Reading a helical target through sixteen nanobody mutants

A glycine sits among bulkier neighbours on a helix of this target, a bacterial phasin family protein. With no side chain of its own, it leaves a bare patch that a binder can press against. Phasins are best known for coating the storage-polymer granules of bacteria. The binder here is a nanobody, a small single-domain antibody fragment.

Target sequence: MDTLEQIGHLVMAALAKARELKMFVLDSESRQKVEELMKTAKDSSQKIDALTEATATNGKLDKAMVDSALDRILAAMKGVNEELDRLLAKARG
Starting nanobody: QVQLVETGGGLVQAGGSLRLSCAASGNISGIKSMGWYRQAPGKQRELVAAISSNGITNYADSVQGRFTISRDNAKNAVYLQMNSLTPEDTAVYFCNANEKIFAIDDGSSGYWGQGTQVTVSS

Backbone model:
Amino acid sequence: MDTLEQIGHLVMAALAKARELKMFVLDSESRQKVEELMKTAKDSSQKIDALTEATATNGKLDKAMVDSALDRILAAMKGVNEELDRLLAKARG
Amino acid sequence: QVQLVETGGGLVQAGGSLRLSCAASGNISGIKSMGWYRQAPGKQRELVAAISSNGITNYADSVQGRFTISRDNAKNAVYLQMNSLTPEDTAVYFCNANEKIFAIDDGSSGYWGQGTQVTVSS
Repeated sequence: MDTLEQIGHLVMAALAKARELKMFVLDSESRQKVEELMKTAKDSSQKIDALTEATATNGKLDKAMVDSALDRILAAMKGVNEELDRLLAKARG
Repeated sequence: QVQLVETGGGLVQAGGSLRLSCAASGNISGIKSMGWYRQAPGKQRELVAAISSNGITNYADSVQGRFTISRDNAKNAVYLQMNSLTPEDTAVYFCNANEKIFAIDDGSSGYWGQGTQVTVSS
């Protein structure tokens, strides 16, 4: 599924960016923002697991509701990656 | 409890190929993704490729287009075909099995193999 694949790519990208940010000395505001962004990524991953489990056990979930939930998760993960990019740019100088 | 057995590592010249295999056994009913991480000396472990139980594949940018992850559900095994290898791919490669479709951890969760060395010479 294209949306799930995109979410997975963004999850991997967020992990890589957070790993890179650990190489810098960040101010407290930036450290707190990274923590908030990674919590959003973890919550997004948990929502995917819950949605997939509900689909497997129910089998008749409304496709439009599933698609809408996935689109919201995708948008959240895009936002996470954009903010991590801004933090990397700030850290690099 | 899940056991993972990796095979296929070794020494190869740059531009060459290797195929890694990882077979899972034990209580595997809860496993929702499998994948490969790698760790070079002095570096943090990084996710290389993953495949979910519903067939979604994801790759690190550095290996996209050169590596292919695949799965054999009958054998509970995953494979990593590594093409166009460079010395920068030199690392210990670890198989991971996870109960989440997308693990957002630093490699600390799930079940791990013992690792297989891949060395790419110039």

Residue numbers simply count along each chain as shown, so they don't follow an antibody numbering scheme. The structures and the binding outcomes alike are model predictions, and experiments might show something different.

The glycine is the target's Gly8. In the starting design, the binder's Phe102, in the third loop (CDR3), covers it along with the target's Leu4, Ile7, Val11 and Ile48. The binder's Asn58, in CDR2, also rests on Gly8. Each mutant below is compared with the best design so far, which at first is the starting nanobody.

Q: Assume valine in place of Ile56 and leucine in place of Asn58 are introduced together. Both sit in CDR2, where Ile56 leans on the target's Leu4 and Glu5, and Asn58 meets Gly8 and Met12. Is binding predicted to drop?
A: Yes, it is predicted to drop, and the starting design stays the best. The model finds no settled placement for this mutant, so the contacts can't explain the loss or say which mutation matters.

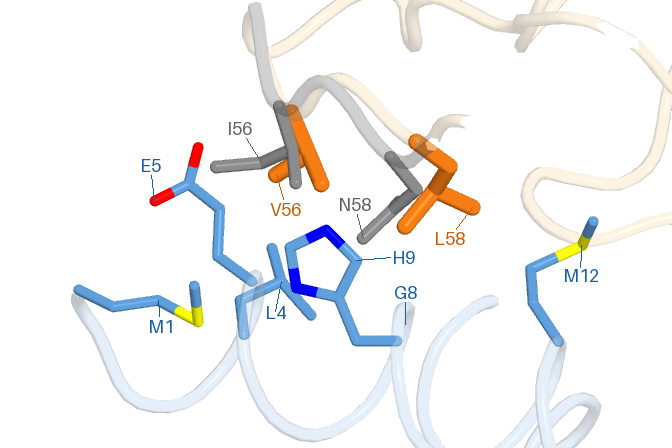
Valine in place of Ile56 and leucine in place of Asn58, near the target's Leu4, Glu5, Gly8, His9 and Met12; old side chains are gray, new ones orange and target residues blue. The close-ups each come from a single predicted structure, whose polar contacts are dashed; the discussion ignores those that don't recur across predictions.

Q: Take leucine in place of Phe102. The phenylalanine touches the target's Leu4, Ile7, Gly8, Val11 and Ile48, while its backbone hydrogen-bonds to Ser45. Does the mutant retain, exceed or fall short of the predicted binding of the best design so far?
A: It is predicted to fall short, so the mutation is dropped. The model can't place the new loop reliably. A likely reason is that leucine, though greasy, is smaller and lacks the aromatic ring.

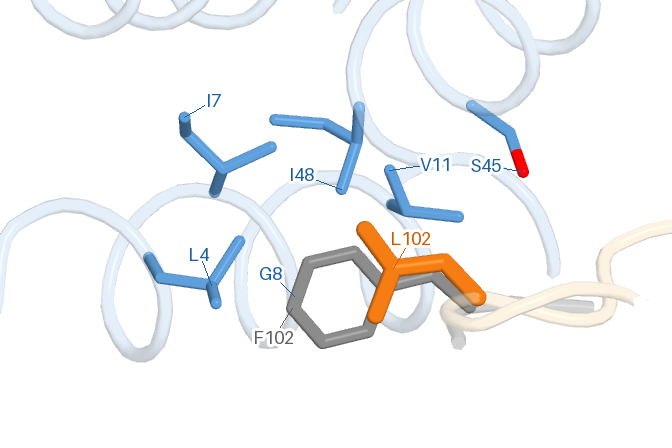
Leucine in place of Phe102, with the target's Leu4, Ile7, Gly8, Val11, Ser45 and Ile48.

Q: Three isoleucines become valine: Ile56, Ile101 and Ile104. Ile56 touches the target's Leu4 and Glu5. Ile101, in CDR3, meets Ile48 and Thr52, and its backbone bonds to Asp49. Ile104, also in CDR3, reaches Val11, Leu15, Met38, Ala41 and Lys42. Is this bad news for predicted binding?
A: No, it's good news: binding is predicted to be far better, and all three mutations are carried forward. Val56 and Val101 keep their predecessors' contacts, while Val104 keeps only Ala41 and Lys42. The binder's Lys32 and Asn54 gain contacts with the target's Asp49 and Leu4. Perhaps the smaller side chains relieve crowding, but no single valine can take the credit.

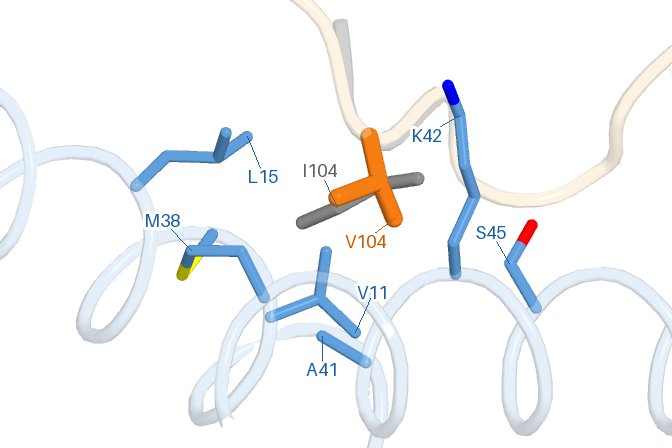
Valine in place of Ile104, with the target's Val11, Leu15, Met38, Ala41, Lys42 and Ser45.

Q: What does tyrosine in place of Val101 do to predicted binding? The valine sits against the target's Ile48 and Thr52, with its backbone bonded to Asp49.
A: It impairs it severely, by prediction, and Val101 stays. The mutant's pose is uncertain, but tyrosine is much larger than valine and probably doesn't fit the same space.

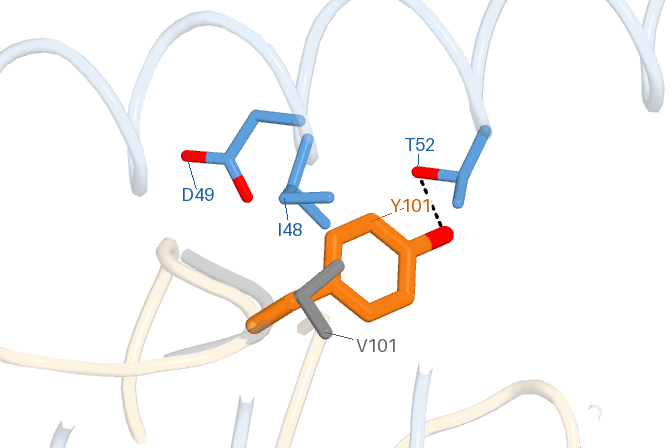
Tyrosine in place of Val101, with the target's Ile48, Asp49 and Thr52.

Q: Statement: threonine in place of Asn54, a CDR2 residue resting on the target's Leu4, would impair predicted recognition. True?
A: Not true; predicted recognition holds about steady. With no gain, the best design so far keeps Asn54. Thr54 only grazes Leu4 and Thr52, and two contacts elsewhere disappear: Lys32 with Asp49, and the Asn58 side chain's hydrogen bond to the backbone of His9. Swapping one small polar residue for another may simply matter little here.

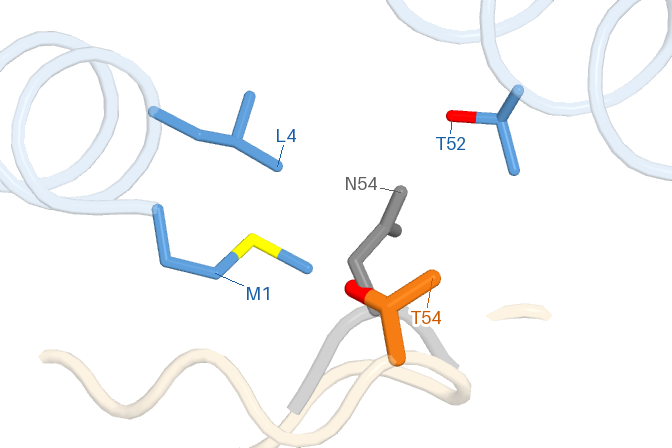
Threonine in place of Asn54, with the target's Met1, Leu4 and Thr52.

Q: Threonine replaces Ser52 and isoleucine replaces Thr57, both in CDR2. Neither original residue has a lasting contact with the target. Does this mutant represent an improvement in predicted binding?
A: Yes, a plain improvement, and both mutations are kept. Thr52 still makes no lasting contact, and Ile57 only brushes the target's Glu5. Nearby, Gln44 now meets Arg19, and the Asn58 side chain bonds to the backbone of Glu5 instead of His9, while Lys32 and Asn54 lose contacts. These mixed changes don't clearly explain the gain.

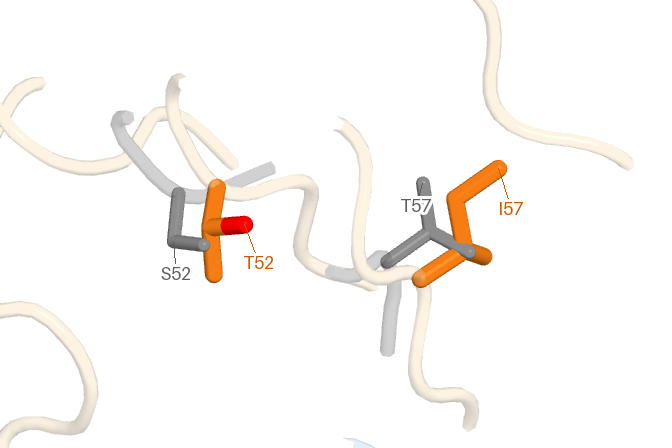
Isoleucine in place of Thr57 and threonine in place of Ser52, with no target residue close enough to be drawn.

Q: Assume serine in place of Asn58, glutamate in place of Val101 and asparagine in place of Phe102 are introduced together. Asn58 touches Gly8 and bonds to the backbone of Glu5; Val101 and Phe102 hold the target contacts described earlier. Is binding predicted to drop?
A: Yes, and by a large margin, so none is kept. No reliable pose emerges. Two greasy CDR3 side chains become polar or charged, and Glu101 would bring a negative charge near the target's Asp49. That is a plausible cause, though the three can't be separated.

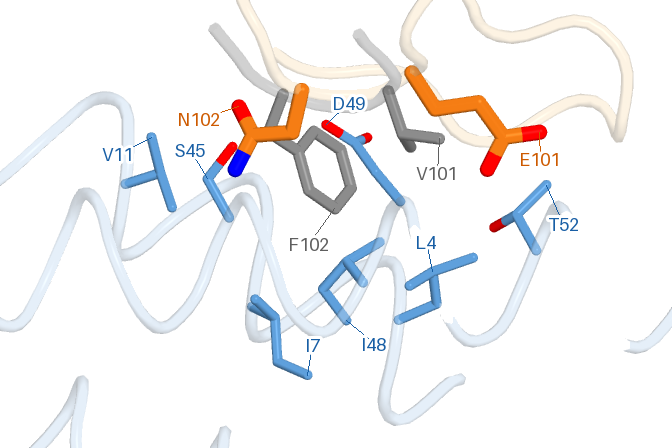
Asparagine in place of Phe102 and glutamate in place of Val101, laid onto the earlier design's pose, with the target's Leu4, Ile7, Val11, Ser45, Ile48, Asp49 and Thr52.

Q: Now tyrosine in place of Asn58, the residue touching Gly8 and bonded to the backbone of Glu5. Does the mutant retain, exceed or fall short of the predicted binding of the best design so far?
A: It is predicted to fall far short, and Asn58 stays. Tyr58 sits on the target's His9 and Met12 but loses Gly8. Its bulk may keep it from settling against the glycine.

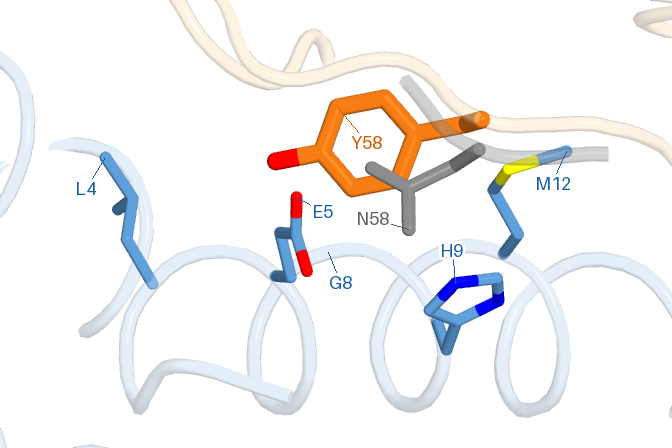
Tyrosine in place of Asn58, with the target's Leu4, Glu5, Gly8, His9 and Met12.

Q: Is tyrosine in place of Asp105 bad news for predicted binding? This CDR3 aspartate merely grazes the target's Leu15.
A: Yes, very bad news, and Asp105 stays. Tyr105 does gain contacts with Gly8, Val11 and Met12. Yet Lys32 loses its salt bridge with Glu53, Val101 leaves Ile48, and Phe102 leaves Val11. The large ring probably displaces contacts that mattered more.

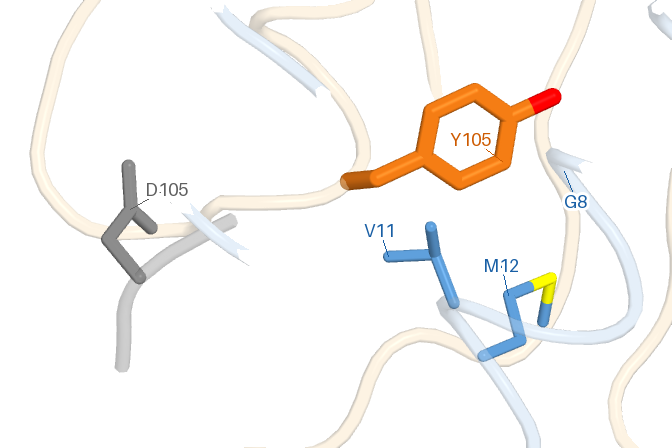
Tyrosine in place of Asp105, the old binder laid onto the new pose, with the target's Gly8, Val11 and Met12.

Q: What do glycine in place of Asn54 and lysine in place of Phe102 do to predicted binding? Asn54 lightly touches the target's Leu4, and Phe102 covers the greasy patch around Gly8.
A: Together they impair it severely, by prediction, and both are dropped. The model settles on no pose. A charged lysine is a poor match for a greasy patch, which may be the larger problem, but this mutant can't prove it.

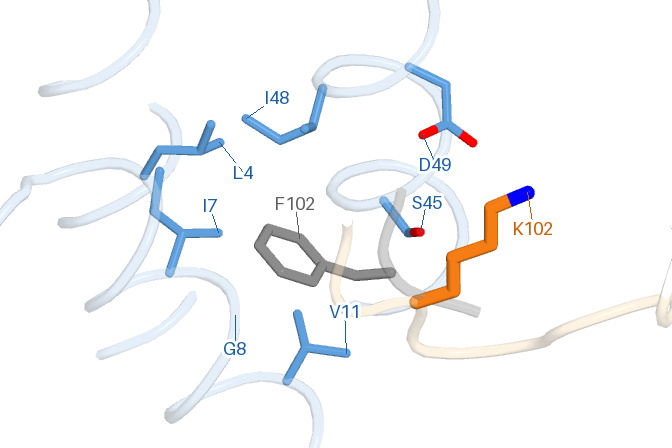
Lysine in place of Phe102, with the target's Leu4, Ile7, Gly8, Val11, Ser45, Ile48 and Asp49.

Q: Statement: histidine in place of Phe102, alone this time, would impair predicted recognition of the target's Leu4, Ile7, Gly8, Val11 and Ile48. True?
A: True; recognition is predicted to be far worse, and Phe102 stays. The pose is again unsettled. Histidine keeps an aromatic ring, but a smaller and more polar one, which likely suits these greasy neighbours less.

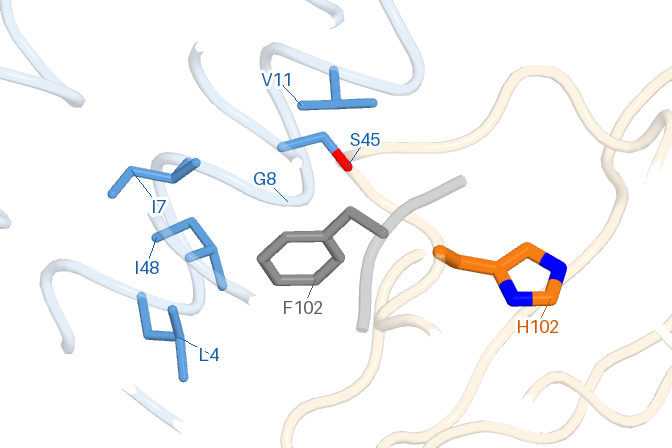
Histidine in place of Phe102, laid onto the earlier design's pose, with the target's Leu4, Ile7, Gly8, Val11, Ser45 and Ile48.

Q: Alanine replaces Asn58, and phenylalanine replaces Tyr59, its CDR2 neighbour. Asn58 touches Gly8 and bonds to the backbone of Glu5, while Tyr59 grazes Met12. Does this mutant represent an improvement in predicted binding?
A: No, a large regression, and neither mutation is kept. Ala58 touches the target's Met12 but not Gly8, and Phe59 lightly meets His9 and Met12. Alanine may be too small to cover the glycine, though the two mutations aren't tested apart.

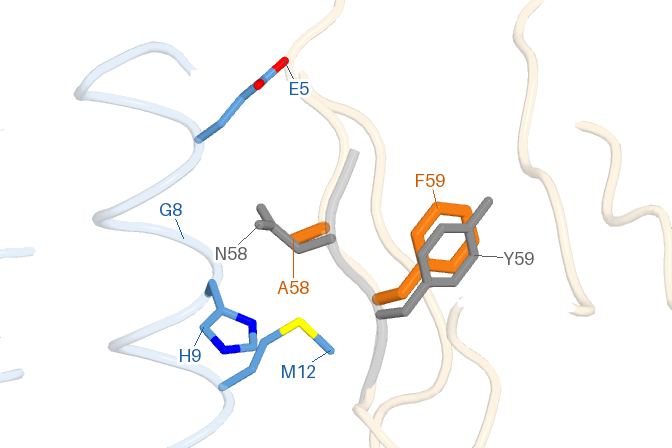
Alanine in place of Asn58 and phenylalanine in place of Tyr59, with the target's Glu5, Gly8, His9 and Met12.

Q: Assume tryptophan in place of Lys100 is introduced. The lysine, in CDR3, lies lightly against the target's Asp49. Is binding predicted to drop?
A: Yes, steeply, and Lys100 stays. Trp100 covers the target's Lys42, Ser45 and Gln46, but the binder's Glu46 loses its salt bridge with Arg19. The swap also removes a positive charge close to Asp49, which may contribute.

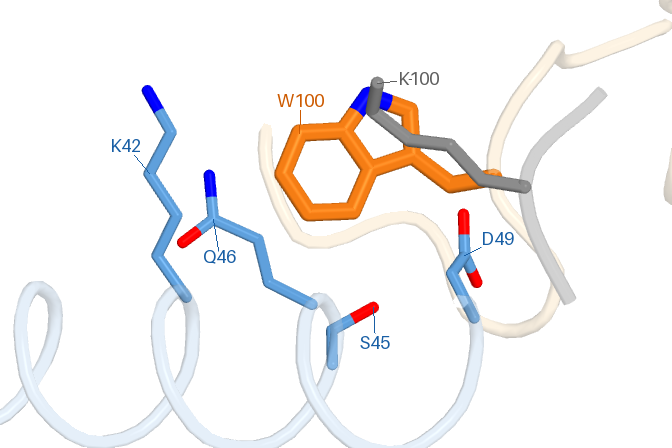
Tryptophan in place of Lys100, with the target's Lys42, Ser45, Gln46 and Asp49.

Q: Consider leucine in place of Asn58, on its own. The asparagine touches Gly8 and bonds to the backbone of Glu5. Does the mutant retain, exceed or fall short of the predicted binding of the best design so far?
A: It is predicted to exceed it, plainly, and Leu58 is carried forward. It keeps Gly8 and adds the target's His9 and Met12, while Asn54 gains Leu4 and a hydrogen bond to Thr52. Contacts from Gln44 and Glu46 to Arg19 are lost. A mid-sized greasy side chain probably suits this spot, although the same mutation was part of the losing first mutant, in a different background.

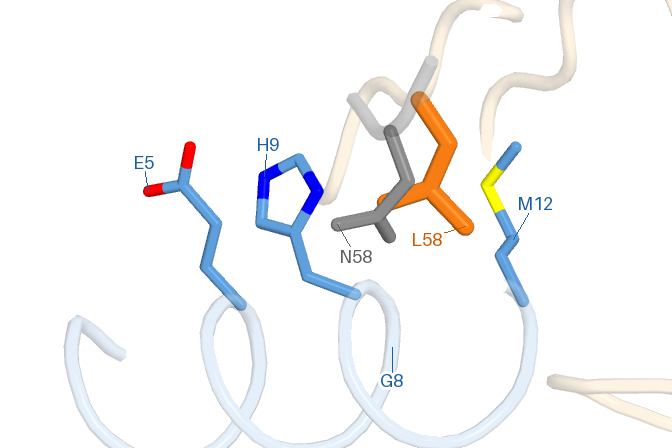
Leucine in place of Asn58, with the target's Glu5, Gly8, His9 and Met12.

Q: Arginine replaces Lys32 in CDR1 and Ser53 in CDR2, and valine replaces Ile57. Lys32 touches the target's Thr52 and Glu53, with a salt bridge to Glu53; Ser53 grazes Thr52, and Ile57 grazes Glu5. Is this bad news for predicted binding?
A: Yes, very bad news, and all three are dropped. Arg32 keeps the salt bridge but loses the closer packing, Arg53 finds no lasting contact, and Val57 still only grazes Glu5. Asn54 also loses Leu4 and Thr52. Bulkier arginines may disturb this edge, but the mutant doesn't show which mutation is to blame.

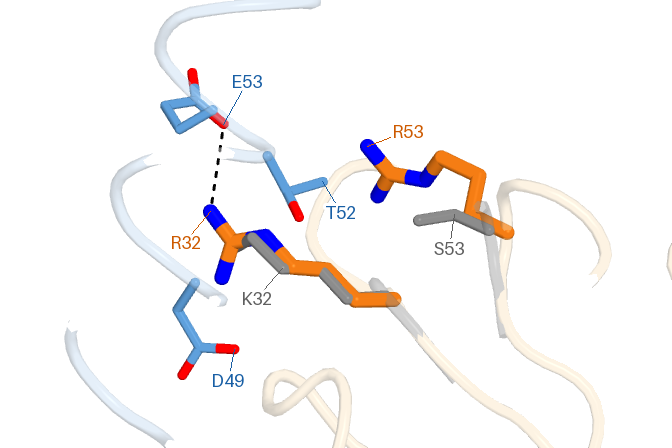
Arginine in place of Lys32 and of Ser53, with the target's Asp49, Thr52 and Glu53.

Q: What do isoleucine in place of Leu58, leucine in place of Val101 and asparagine in place of Phe102 do to predicted binding? Leu58 covers Gly8, His9 and Met12; Val101 meets Ile48 and Thr52; Phe102 fills the patch around Gly8.
A: Together they impair it severely, by prediction, and none is kept. The pose is unsettled. Polar Asn102 is a plausible cause, but the roles of the other two remain open.

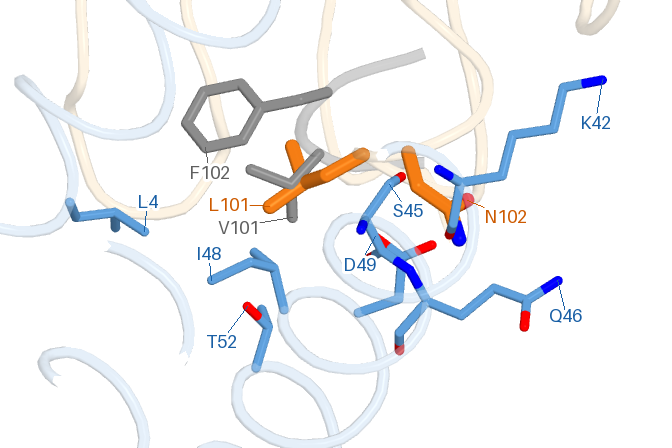
Asparagine in place of Phe102 and leucine in place of Val101, laid onto the earlier design's pose, with the target's Leu4, Lys42, Ser45, Gln46, Ile48, Asp49 and Thr52.

The overall best is therefore the design that took on Leu58, with Thr52, Val56, Ile57, Val101 and Val104 already in place. Its predicted binding is far better than the starting nanobody's.

Final design: QVQLVETGGGLVQAGGSLRLSCAASGNISGIKSMGWYRQAPGKQRELVAAITSNGVILYADSVQGRFTISRDNAKNAVYLQMNSLTPEDTAVYFCNANEKVFAVDDGSSGYWGQGTQVTVSS

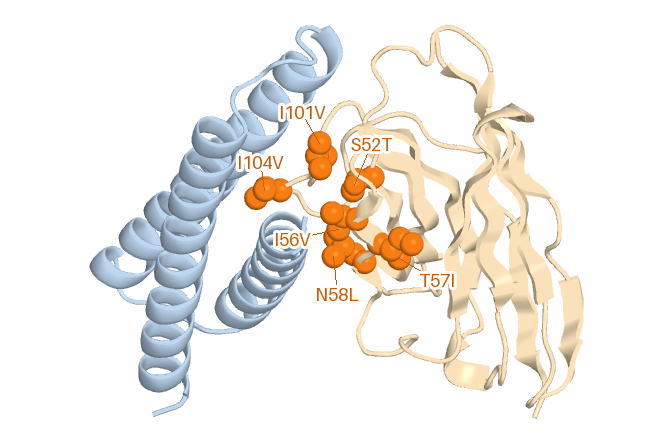
The whole final complex, target in pale blue and binder in pale orange, with the side chains that differ from the start as orange spheres.

What does this target want from a binder? Above all, the predictions favor phenylalanine at 102, over the greasy patch of Leu4, Ile7, Gly8, Val11 and Ile48. Leucine and histidine each lose there alone, and asparagine and lysine lose in company. At 101 they favor a compact greasy residue such as valine beside Ile48 and Thr52, and tyrosine is one to avoid. At 58, leucine covers Gly8, His9 and Met12; tyrosine does poorly, and alanine does too, though only alongside another mutation.

Around the edges, the predictions favor keeping Lys32 near Glu53, Lys100 near Asp49 and Asp105 as it is, without large aromatic rings at 100 or 105. Position 54 tolerates threonine. Valines at 56 and 104 belong to a winning set, but their separate worth is unknown. Asp106, which forms salt bridges with the target's Arg19 and Lys22 in the final model, and Leu47, which rests on Met12, are never varied, so keeping them is a sensible default rather than a tested lesson.